Side-chain swaps in a nanobody against the UPF0237 protein HMPREF0373_02512

The starting design is a 125-residue nanobody modelled against the UPF0237 protein HMPREF0373_02512 from Bacillota, or possibly one domain of it. Nothing here has been tested at the bench: the structures and all effects on binding are computed predictions.

Target sequence: MRENTMEKTTDKTIITVVGKDTVGIIAKVCTYLASNSINVLDISQTIVQDFFNMMMIVDMSSSAKPFADCVKELEQLGEEIGVKIRCQREEIFDMMHRI

Starting nanobody: QVQLVESGGGSVQAGGSLRLSCVASGDTRFVFIMGWFRQAPGKEREGVAALFTVTGRTYYADSVKGRFTVSLDNAKNTVYLQMNSLKPEDTALYYCAALAISMEEEHPGELYLYWGQGTQVTVSA

Here is the predicted structure of the unmutated complex.
């Protein structure tokens, strides 16, 4: 019921960050998200064979920008930092959103 | 590649319990989410429960909250779904799923979703 009356945009997006482990990766990504009113719901991060790997679940419902603009800006941020940042809506996430 | 094998399905009467298991094998280091989905005849596949493998955070569909519990045994690479107080509407083919981050040189950071073959759960009145 509540979902049907308030469905506007995708609430949740998966952000992945992969690359060489360097100082400040998490801080820079989170600063971008905070500046755009994107709430972080979960962060999972590991280092595997000297590569930084992070998955974030974020809530885009109050985002200052459309999803497509955030995707482009985050990918550009990744290039500036030296990591690959991807924003994705996957079938498992879409199904979890309806939970 | 990650392979998922479900087990534990079967038939029970309403009010009964079942525990599903899903064993993950292959390169499981980059699996960040494991979960359970189900599909009843004539319906779309829907999420049931999910678990973040690093933090242990869990999510449940409203229809199963309080009745189903998802858990992970990292030592065995096995995710479980404990299903209590089963209802006829829980009848479905249950699939294990795993979401992994690609470390492949061609597609770094892409998400791969792996599915099991499914295990049938039938709940009779």

Residues are numbered sequentially along each chain, not by an antibody scheme. The nanobody lies across the target's strands. CDR1 rests on the target's Ser44, Val48, Asn53 and Met55, and CDR2 on its Asp42, Ile57 and Met96. CDR3 covers a patch including the target's Ile14, Thr16, Val18 and Phe51, and its backbone hydrogen-bonds to the target's Thr16, Arg86 and Gln88. Framework Phe37 meets the target's Ile92 and Met95. Every swap below is in the nanobody, and each variant is built on and compared with the current lead, initially this design.

1. Ile33 to Met, in CDR1, leaves predicted affinity about the same. Isoleucine lies against the target's Met55, and the longer, flexible methionine keeps that contact while also reaching the target's Met96. Either hydrophobic side chain seems to suit this spot, but the extra reach brings no clear benefit and the swap is not kept.

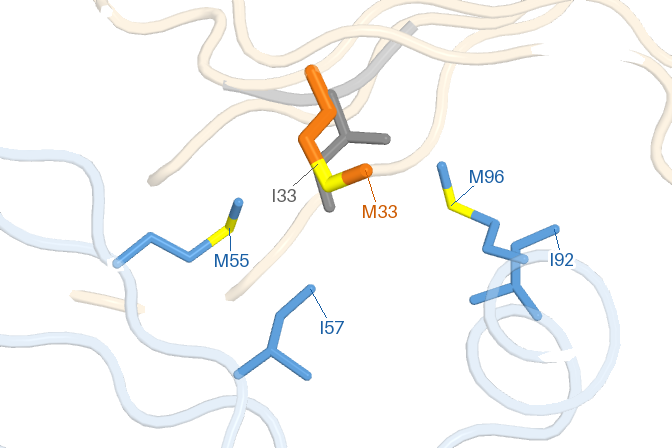
Ile33 to Met near the target's Met55 and Met96, with the old side chain gray, the new one orange and target residues blue. These views use one predicted model apiece and draw its polar contacts as dashes; the description keeps to bonds found in a majority of the models.

2. Arg57 to Trp in CDR2, together with Leu113 to Trp in CDR3, is expected to give a weaker binder. In the current lead, Arg57 sits against the target's Asp42 and Leu113 against its Ile92. The variant cannot be placed with confidence, so its contacts are unknown. Bulky rings may be hard to accommodate, but neither swap can be singled out, and both are dropped.

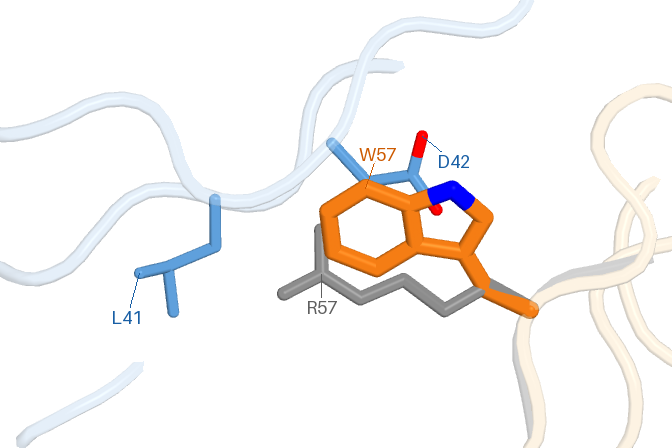
Arg57 to Trp near the target's Leu41 and Asp42, with the variant laid onto the earlier design's pose.

3. With Pro108 to Leu, in CDR3, predicted affinity increases. Proline touches the target's Lys84, and its backbone hydrogen-bonds to the target's Arg86. Leucine preserves both interactions and also reaches the target's Val18, as the nanobody shifts position. The added hydrophobic contact is a plausible cause, though removing proline's ring may also let the loop settle differently. This variant becomes the current lead.

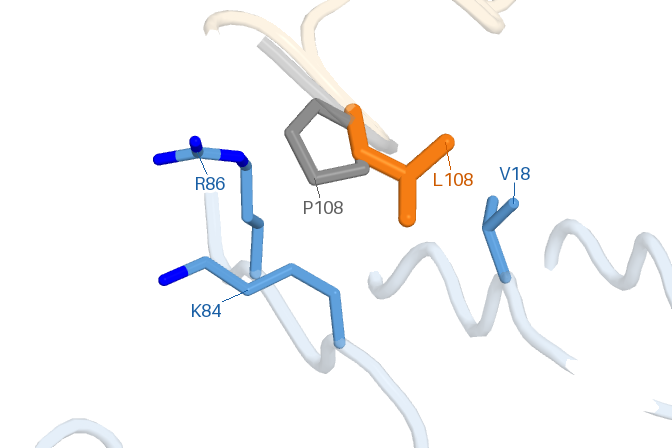
Pro108 to Leu beside the target's Val18, Lys84 and Arg86.

4. Phe52 to Glu in CDR2 and Ile101 to Val in CDR3 have a negative predicted effect. Phe52 covers the target's Asp42, Ser44 and Ile57, whereas glutamate brings a negative charge close to that aspartate. The shorter Val101 keeps the target's Thr16 but loses its Met55. The pose moves, bringing the nanobody's Val54 onto the target's Ser44. Charge repulsion and lost packing could each contribute, and neither swap is kept.

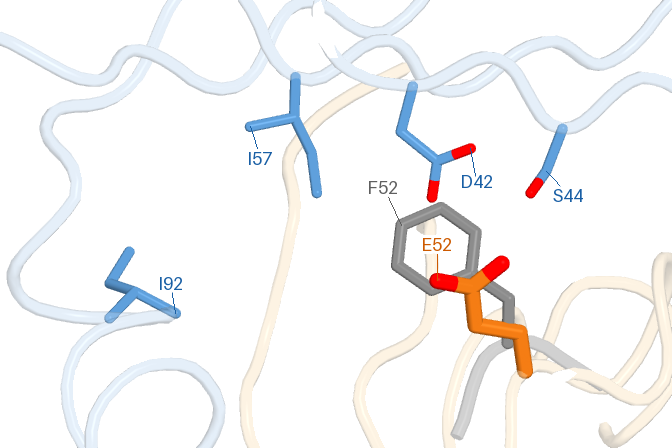
Phe52 to Glu with the target's Asp42, Ser44 and Ile57.

5. Leu99 to Ile, in CDR3, makes no clear difference to predicted affinity. The side chain trades the target's Met55 for its Ile92 and Met96, while the nanobody's Trp115 picks up the target's Met95. One set of hydrophobic contacts apparently substitutes for another, and Leu99 stays.

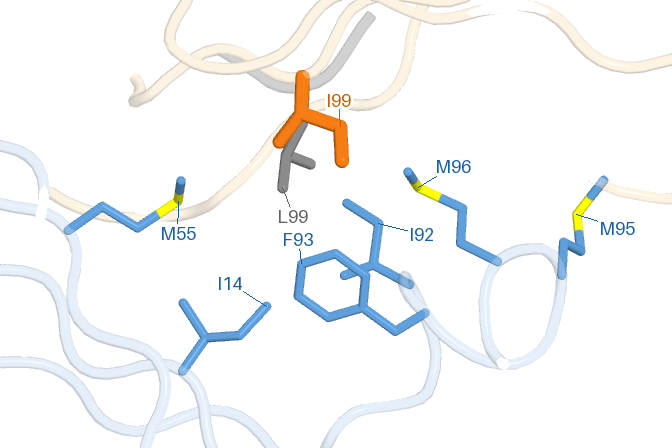
Leu99 to Ile among the target's Met55, Ile92, Met95 and Met96.

6. For Glu110 to Val, in CDR3, the predicted effect is neutral. Glutamate lies along the target's Arg86 and forms a salt bridge with it, while valine keeps only the packing. Elsewhere, the nanobody's Leu99 gains the target's Ile92, and its Phe52 loses the target's Ser44. The salt bridge may be worth little, as is common where water competes for the charges. The lead is unchanged.

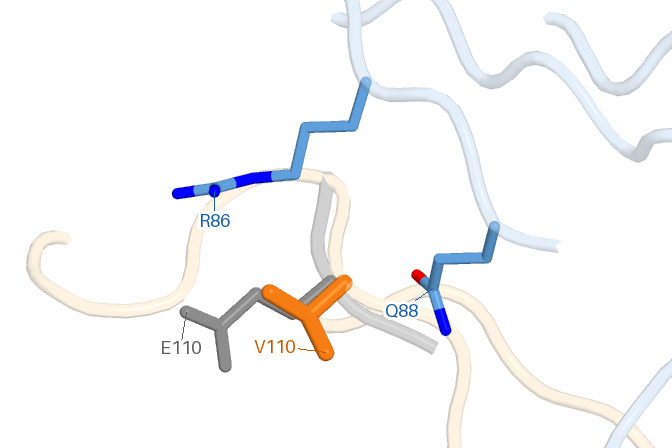
Glu110 to Val beside the target's Arg86 and Gln88.

7. Thr55 to Asp, in CDR2, is expected to bind about as well as the current lead. Threonine only grazes the target's Ile43, and aspartate makes no lasting contact. A position so peripheral probably has little to gain or lose, and the swap is set aside.

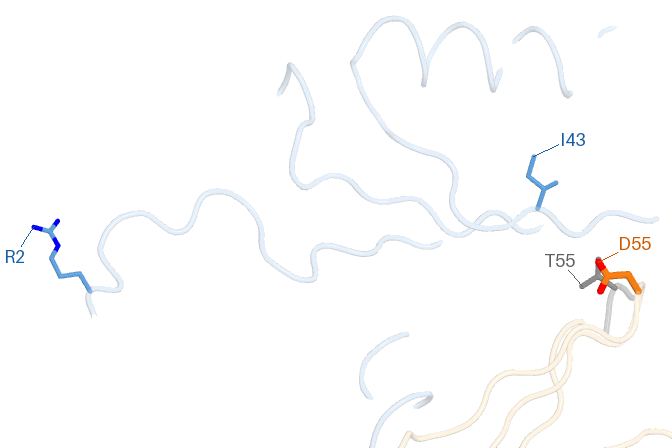
Thr55 to Asp with the target's Arg2 and Ile43.

8. When Phe52 to Met in CDR2 is combined with Leu113 to Ser in CDR3, predicted affinity increases. Methionine retains the target's Asp42 and Ile57 and exchanges its Ser44 for Met55. Serine gives up leucine's contact with the target's Met96. As the pose shifts, the nanobody's Val54 reaches the target's Ser44 and Leu99 reaches its Glu90, while Arg57 stops packing against its Asp42. A flexible methionine may fit better, or a smaller residue at 113 may let the nanobody resettle. The credit cannot be divided, and both swaps enter the current lead.

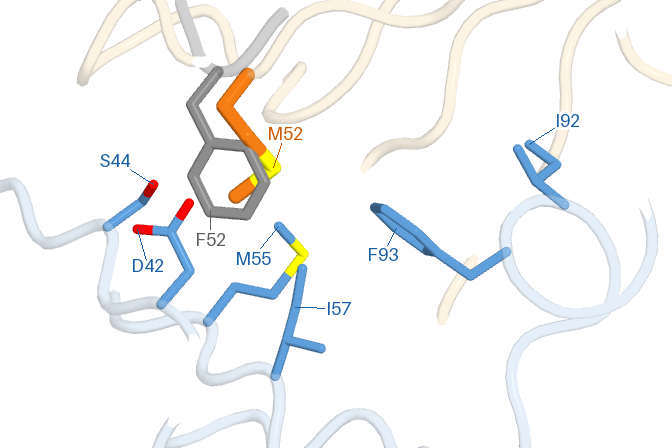
Phe52 to Met among the target's Asp42, Ser44, Met55 and Ile57.

9. Ala50 to Gly in CDR2, paired with Leu108 to Ser in CDR3, lowers predicted affinity. Alanine's methyl group meets the target's Met96, whereas glycine just brushes its Phe93. Ser108 touches the target's Lys84 but lacks leucine's contact with Val18 and the backbone hydrogen bond to Arg86. The nanobody's Ile101 gains the target's Met55, and Phe30 loses its Asn53. Both swaps remove hydrophobic surface, so either could be responsible, and neither is kept.

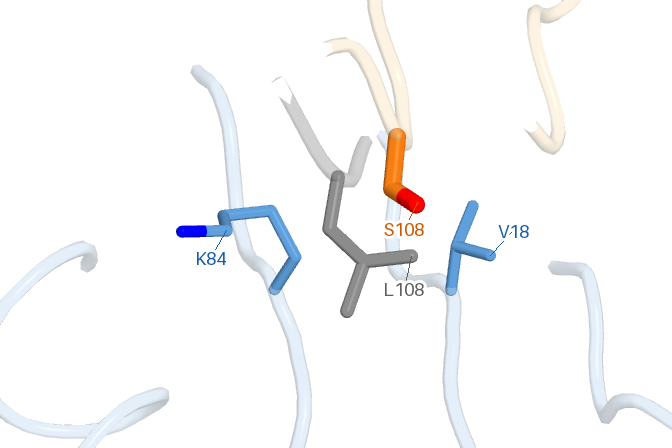
Leu108 to Ser near the target's Val18 and Lys84.

10. Glu110 to Val, now on the updated lead, again leaves predicted affinity essentially unchanged. Valine still rests against the target's Arg86 without the salt bridge. The same result in a second background strengthens the inference that this charge pair is dispensable. Glu110 remains.

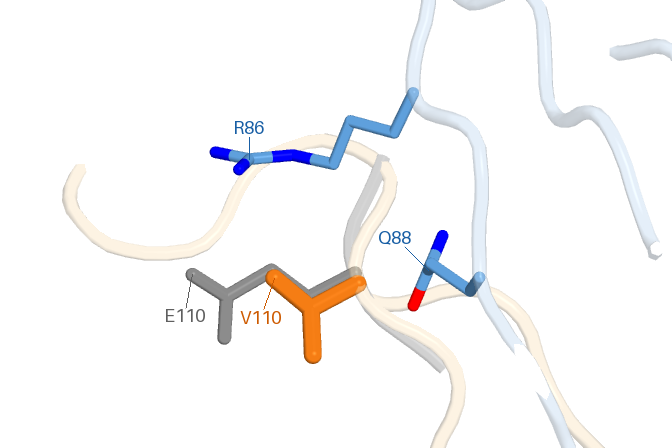
Glu110 to Val in the updated lead, next to the target's Arg86 and Gln88.

11. Tyr59 to Ile, in CDR2, has no clear predicted effect. Tyrosine hydrogen-bonds to the target's Asp42 and leans on its His97, while isoleucine has no stable contact with the target. The nanobody's Arg57 returns to packing against Asp42, which may offset the loss. The lead keeps its tyrosine.

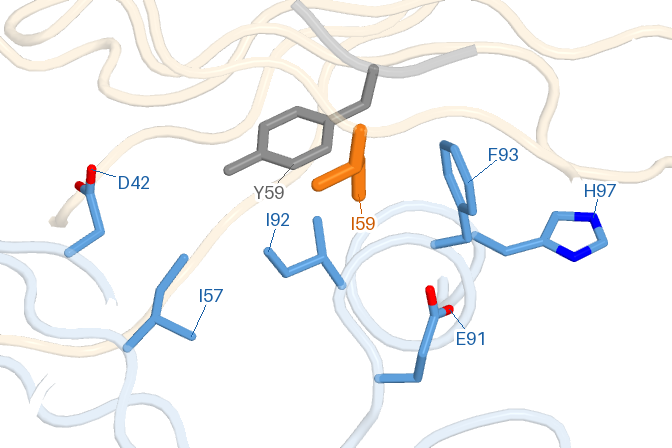
Tyr59 to Ile with the target's Asp42, Phe93 and His97.

12. After Arg57 to Lys, in CDR2, the variant is expected to be neither a stronger nor a weaker binder. Arginine hydrogen-bonds to the backbone of the target's Leu41, whereas lysine lies against its Asp42 and forms a salt bridge. This looks like an even exchange of polar interactions, and Arg57 stays.

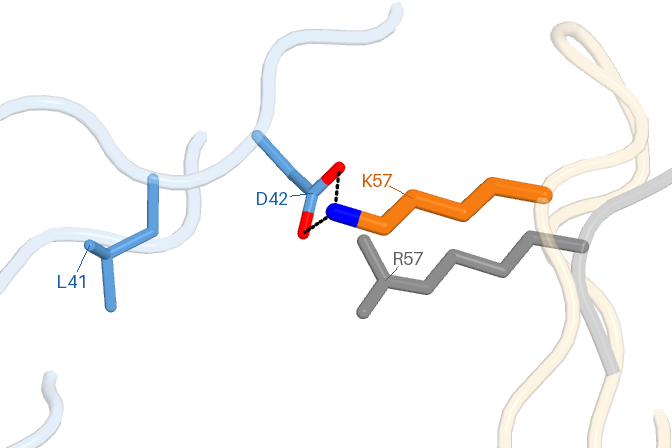
Arg57 to Lys beside the target's Leu41 and Asp42.

13. Met52 to Lys in CDR2 and Glu110 to Tyr in CDR3 yield what is expected to be a weaker binder. Lysine forms a salt bridge with the target's Asp42 but gives up methionine's packing, including that on its Met55 and Ile57. Tyrosine lies against the target's Arg86 and Gln88, without glutamate's salt bridge. The pose shifts and contacts are reshuffled, with the nanobody's Tyr59 losing its hydrogen bond to Asp42. Since position 110 tolerates valine, a charge at the partly hydrophobic site of residue 52 is the likelier problem, although the tyrosine cannot be excluded. Both are dropped.

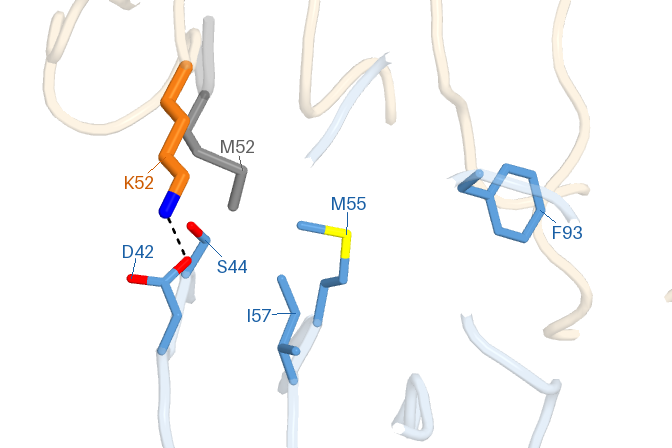
Met52 to Lys with the target's Asp42, Met55 and Ile57.

14. With Gly109 to Arg, in CDR3, predicted affinity decreases sharply. Glycine's backbone hydrogen-bonds to the target's Thr16, while arginine loses that bond and lies against the target's Phe51. The nanobody repositions: Phe37 moves from the target's Ile92 and Met95 to its Phe93 and His97, and Tyr59 loses its bond to the target's Asp42. The loop probably needs glycine's small size or backbone freedom to approach the strand closely, so Gly109 stays.

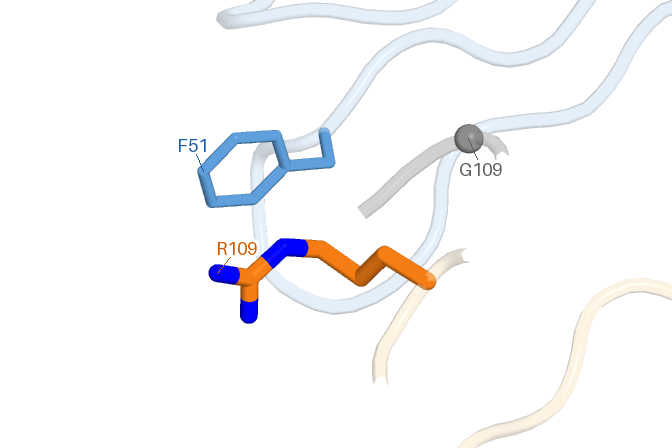
Gly109 to Arg near the target's Phe51, with the old binder laid onto the new pose.

15. The predicted effect of Met103 to Arg, in CDR3, is negligible. Methionine touches the target's Val18, Phe51 and Asn53, and arginine retains only Phe51. The contacts do not explain why that loss costs so little. The swap is not carried forward.

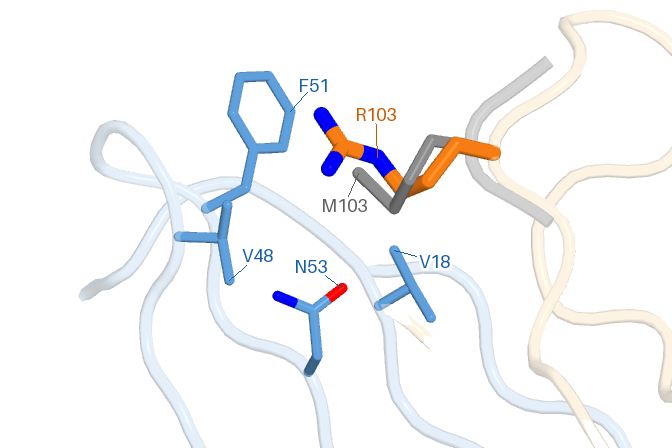
Met103 to Arg near the target's Val18, Phe51 and Asn53.

16. Phe32 to His, in CDR1, has a positive predicted effect. Both rings lie against the target's Ser44, Asn53 and Met55, but histidine also hydrogen-bonds to the serine and asparagine. It probably helps by satisfying polar groups that phenylalanine only covers. The nanobody's Leu99 and Ile101 gain the target's Met55, and Ile101 also reaches its Asn53, while Met52 leaves Met55 and Val54 leaves Ser44. This variant becomes the current lead.

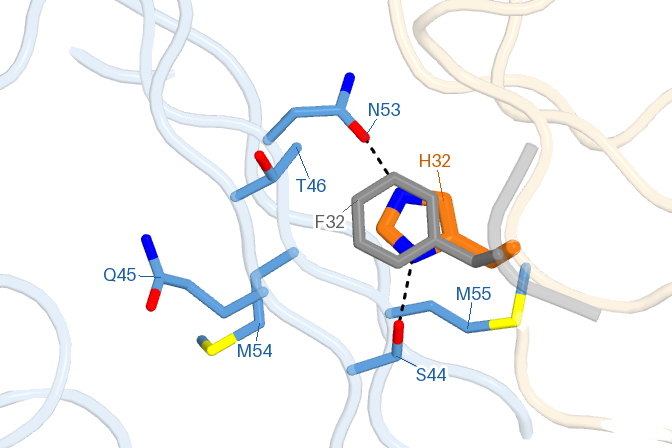
Phe32 to His among the target's Ser44, Asn53 and Met55.

17. Leu99 to Gly and Leu108 to Gly, both in CDR3, are expected to make a much weaker binder. Position 99 loses the target's Met55, Glu90 and Phe93. Position 108 loses the target's Val18 and Lys84 and the backbone hydrogen bond to its Arg86, which it now scarcely reaches. The pose changes, and the nanobody's Ile33, Ala50 and Tyr59 all come off the target's Met96. Lost packing and a floppier loop are both plausible causes, and the share of each swap is unknown. Neither is kept.

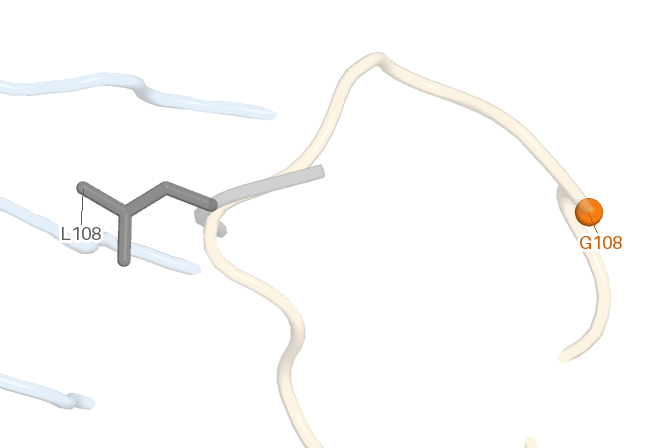
Leu108 to Gly, with the old binder laid onto the new pose and no target residue close enough to draw.

The best design overall is variant 16, which carries Phe32 to His, Phe52 to Met, Pro108 to Leu and Leu113 to Ser. Its predicted affinity is far higher than that of the starting design, though the modelled interface is only moderately confident.

Final nanobody: QVQLVESGGGSVQAGGSLRLSCVASGDTRFVHIMGWFRQAPGKEREGVAALMTVTGRTYYADSVKGRFTVSLDNAKNTVYLQMNSLKPEDTALYYCAALAISMEEEHLGELYSYWGQGTQVTVSA

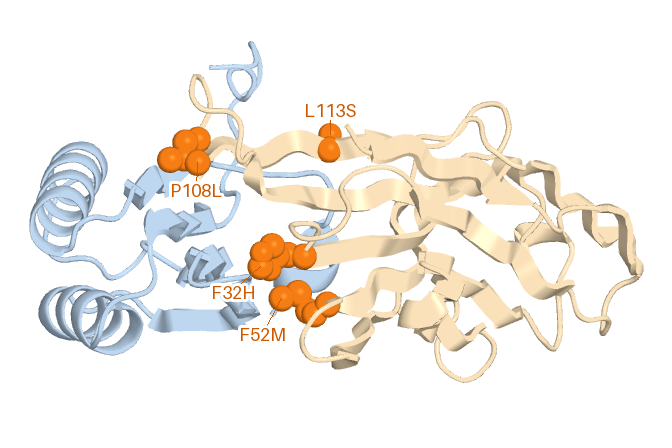
The whole final complex, with the target pale blue, the nanobody pale orange and side chains that differ from the start as orange spheres.

For this target, the predictions favor a CDR3 held close to the strands by backbone hydrogen bonds from positions 108, 109 and 111 to the target's Thr16, Arg86 and Gln88. They favor glycine at 109 and a hydrophobic side chain at 108 that reaches the target's Val18, as leucine does. At 32 they prefer a ring that can also hydrogen-bond to the target's Ser44 and Asn53. The target's Met55, Phe93 and Met96 are covered by nonpolar side chains, including the nanobody's Ile33, Ala50 and Leu99. Position 52 appears to want an uncharged, hydrophobic residue, with methionine favored in combination with serine at 113.

Positions 55, 59, 103 and 110 tolerate some change, and the salt bridges to the target's Asp42 and Arg86 show no clear predicted benefit. The predictions argue most directly against arginine at 109. On the less certain evidence of paired swaps, they also discourage either charge at 52, tryptophans at 57 and 113 together, and trimming the side chains at 50, 99 and 108 to glycine or serine.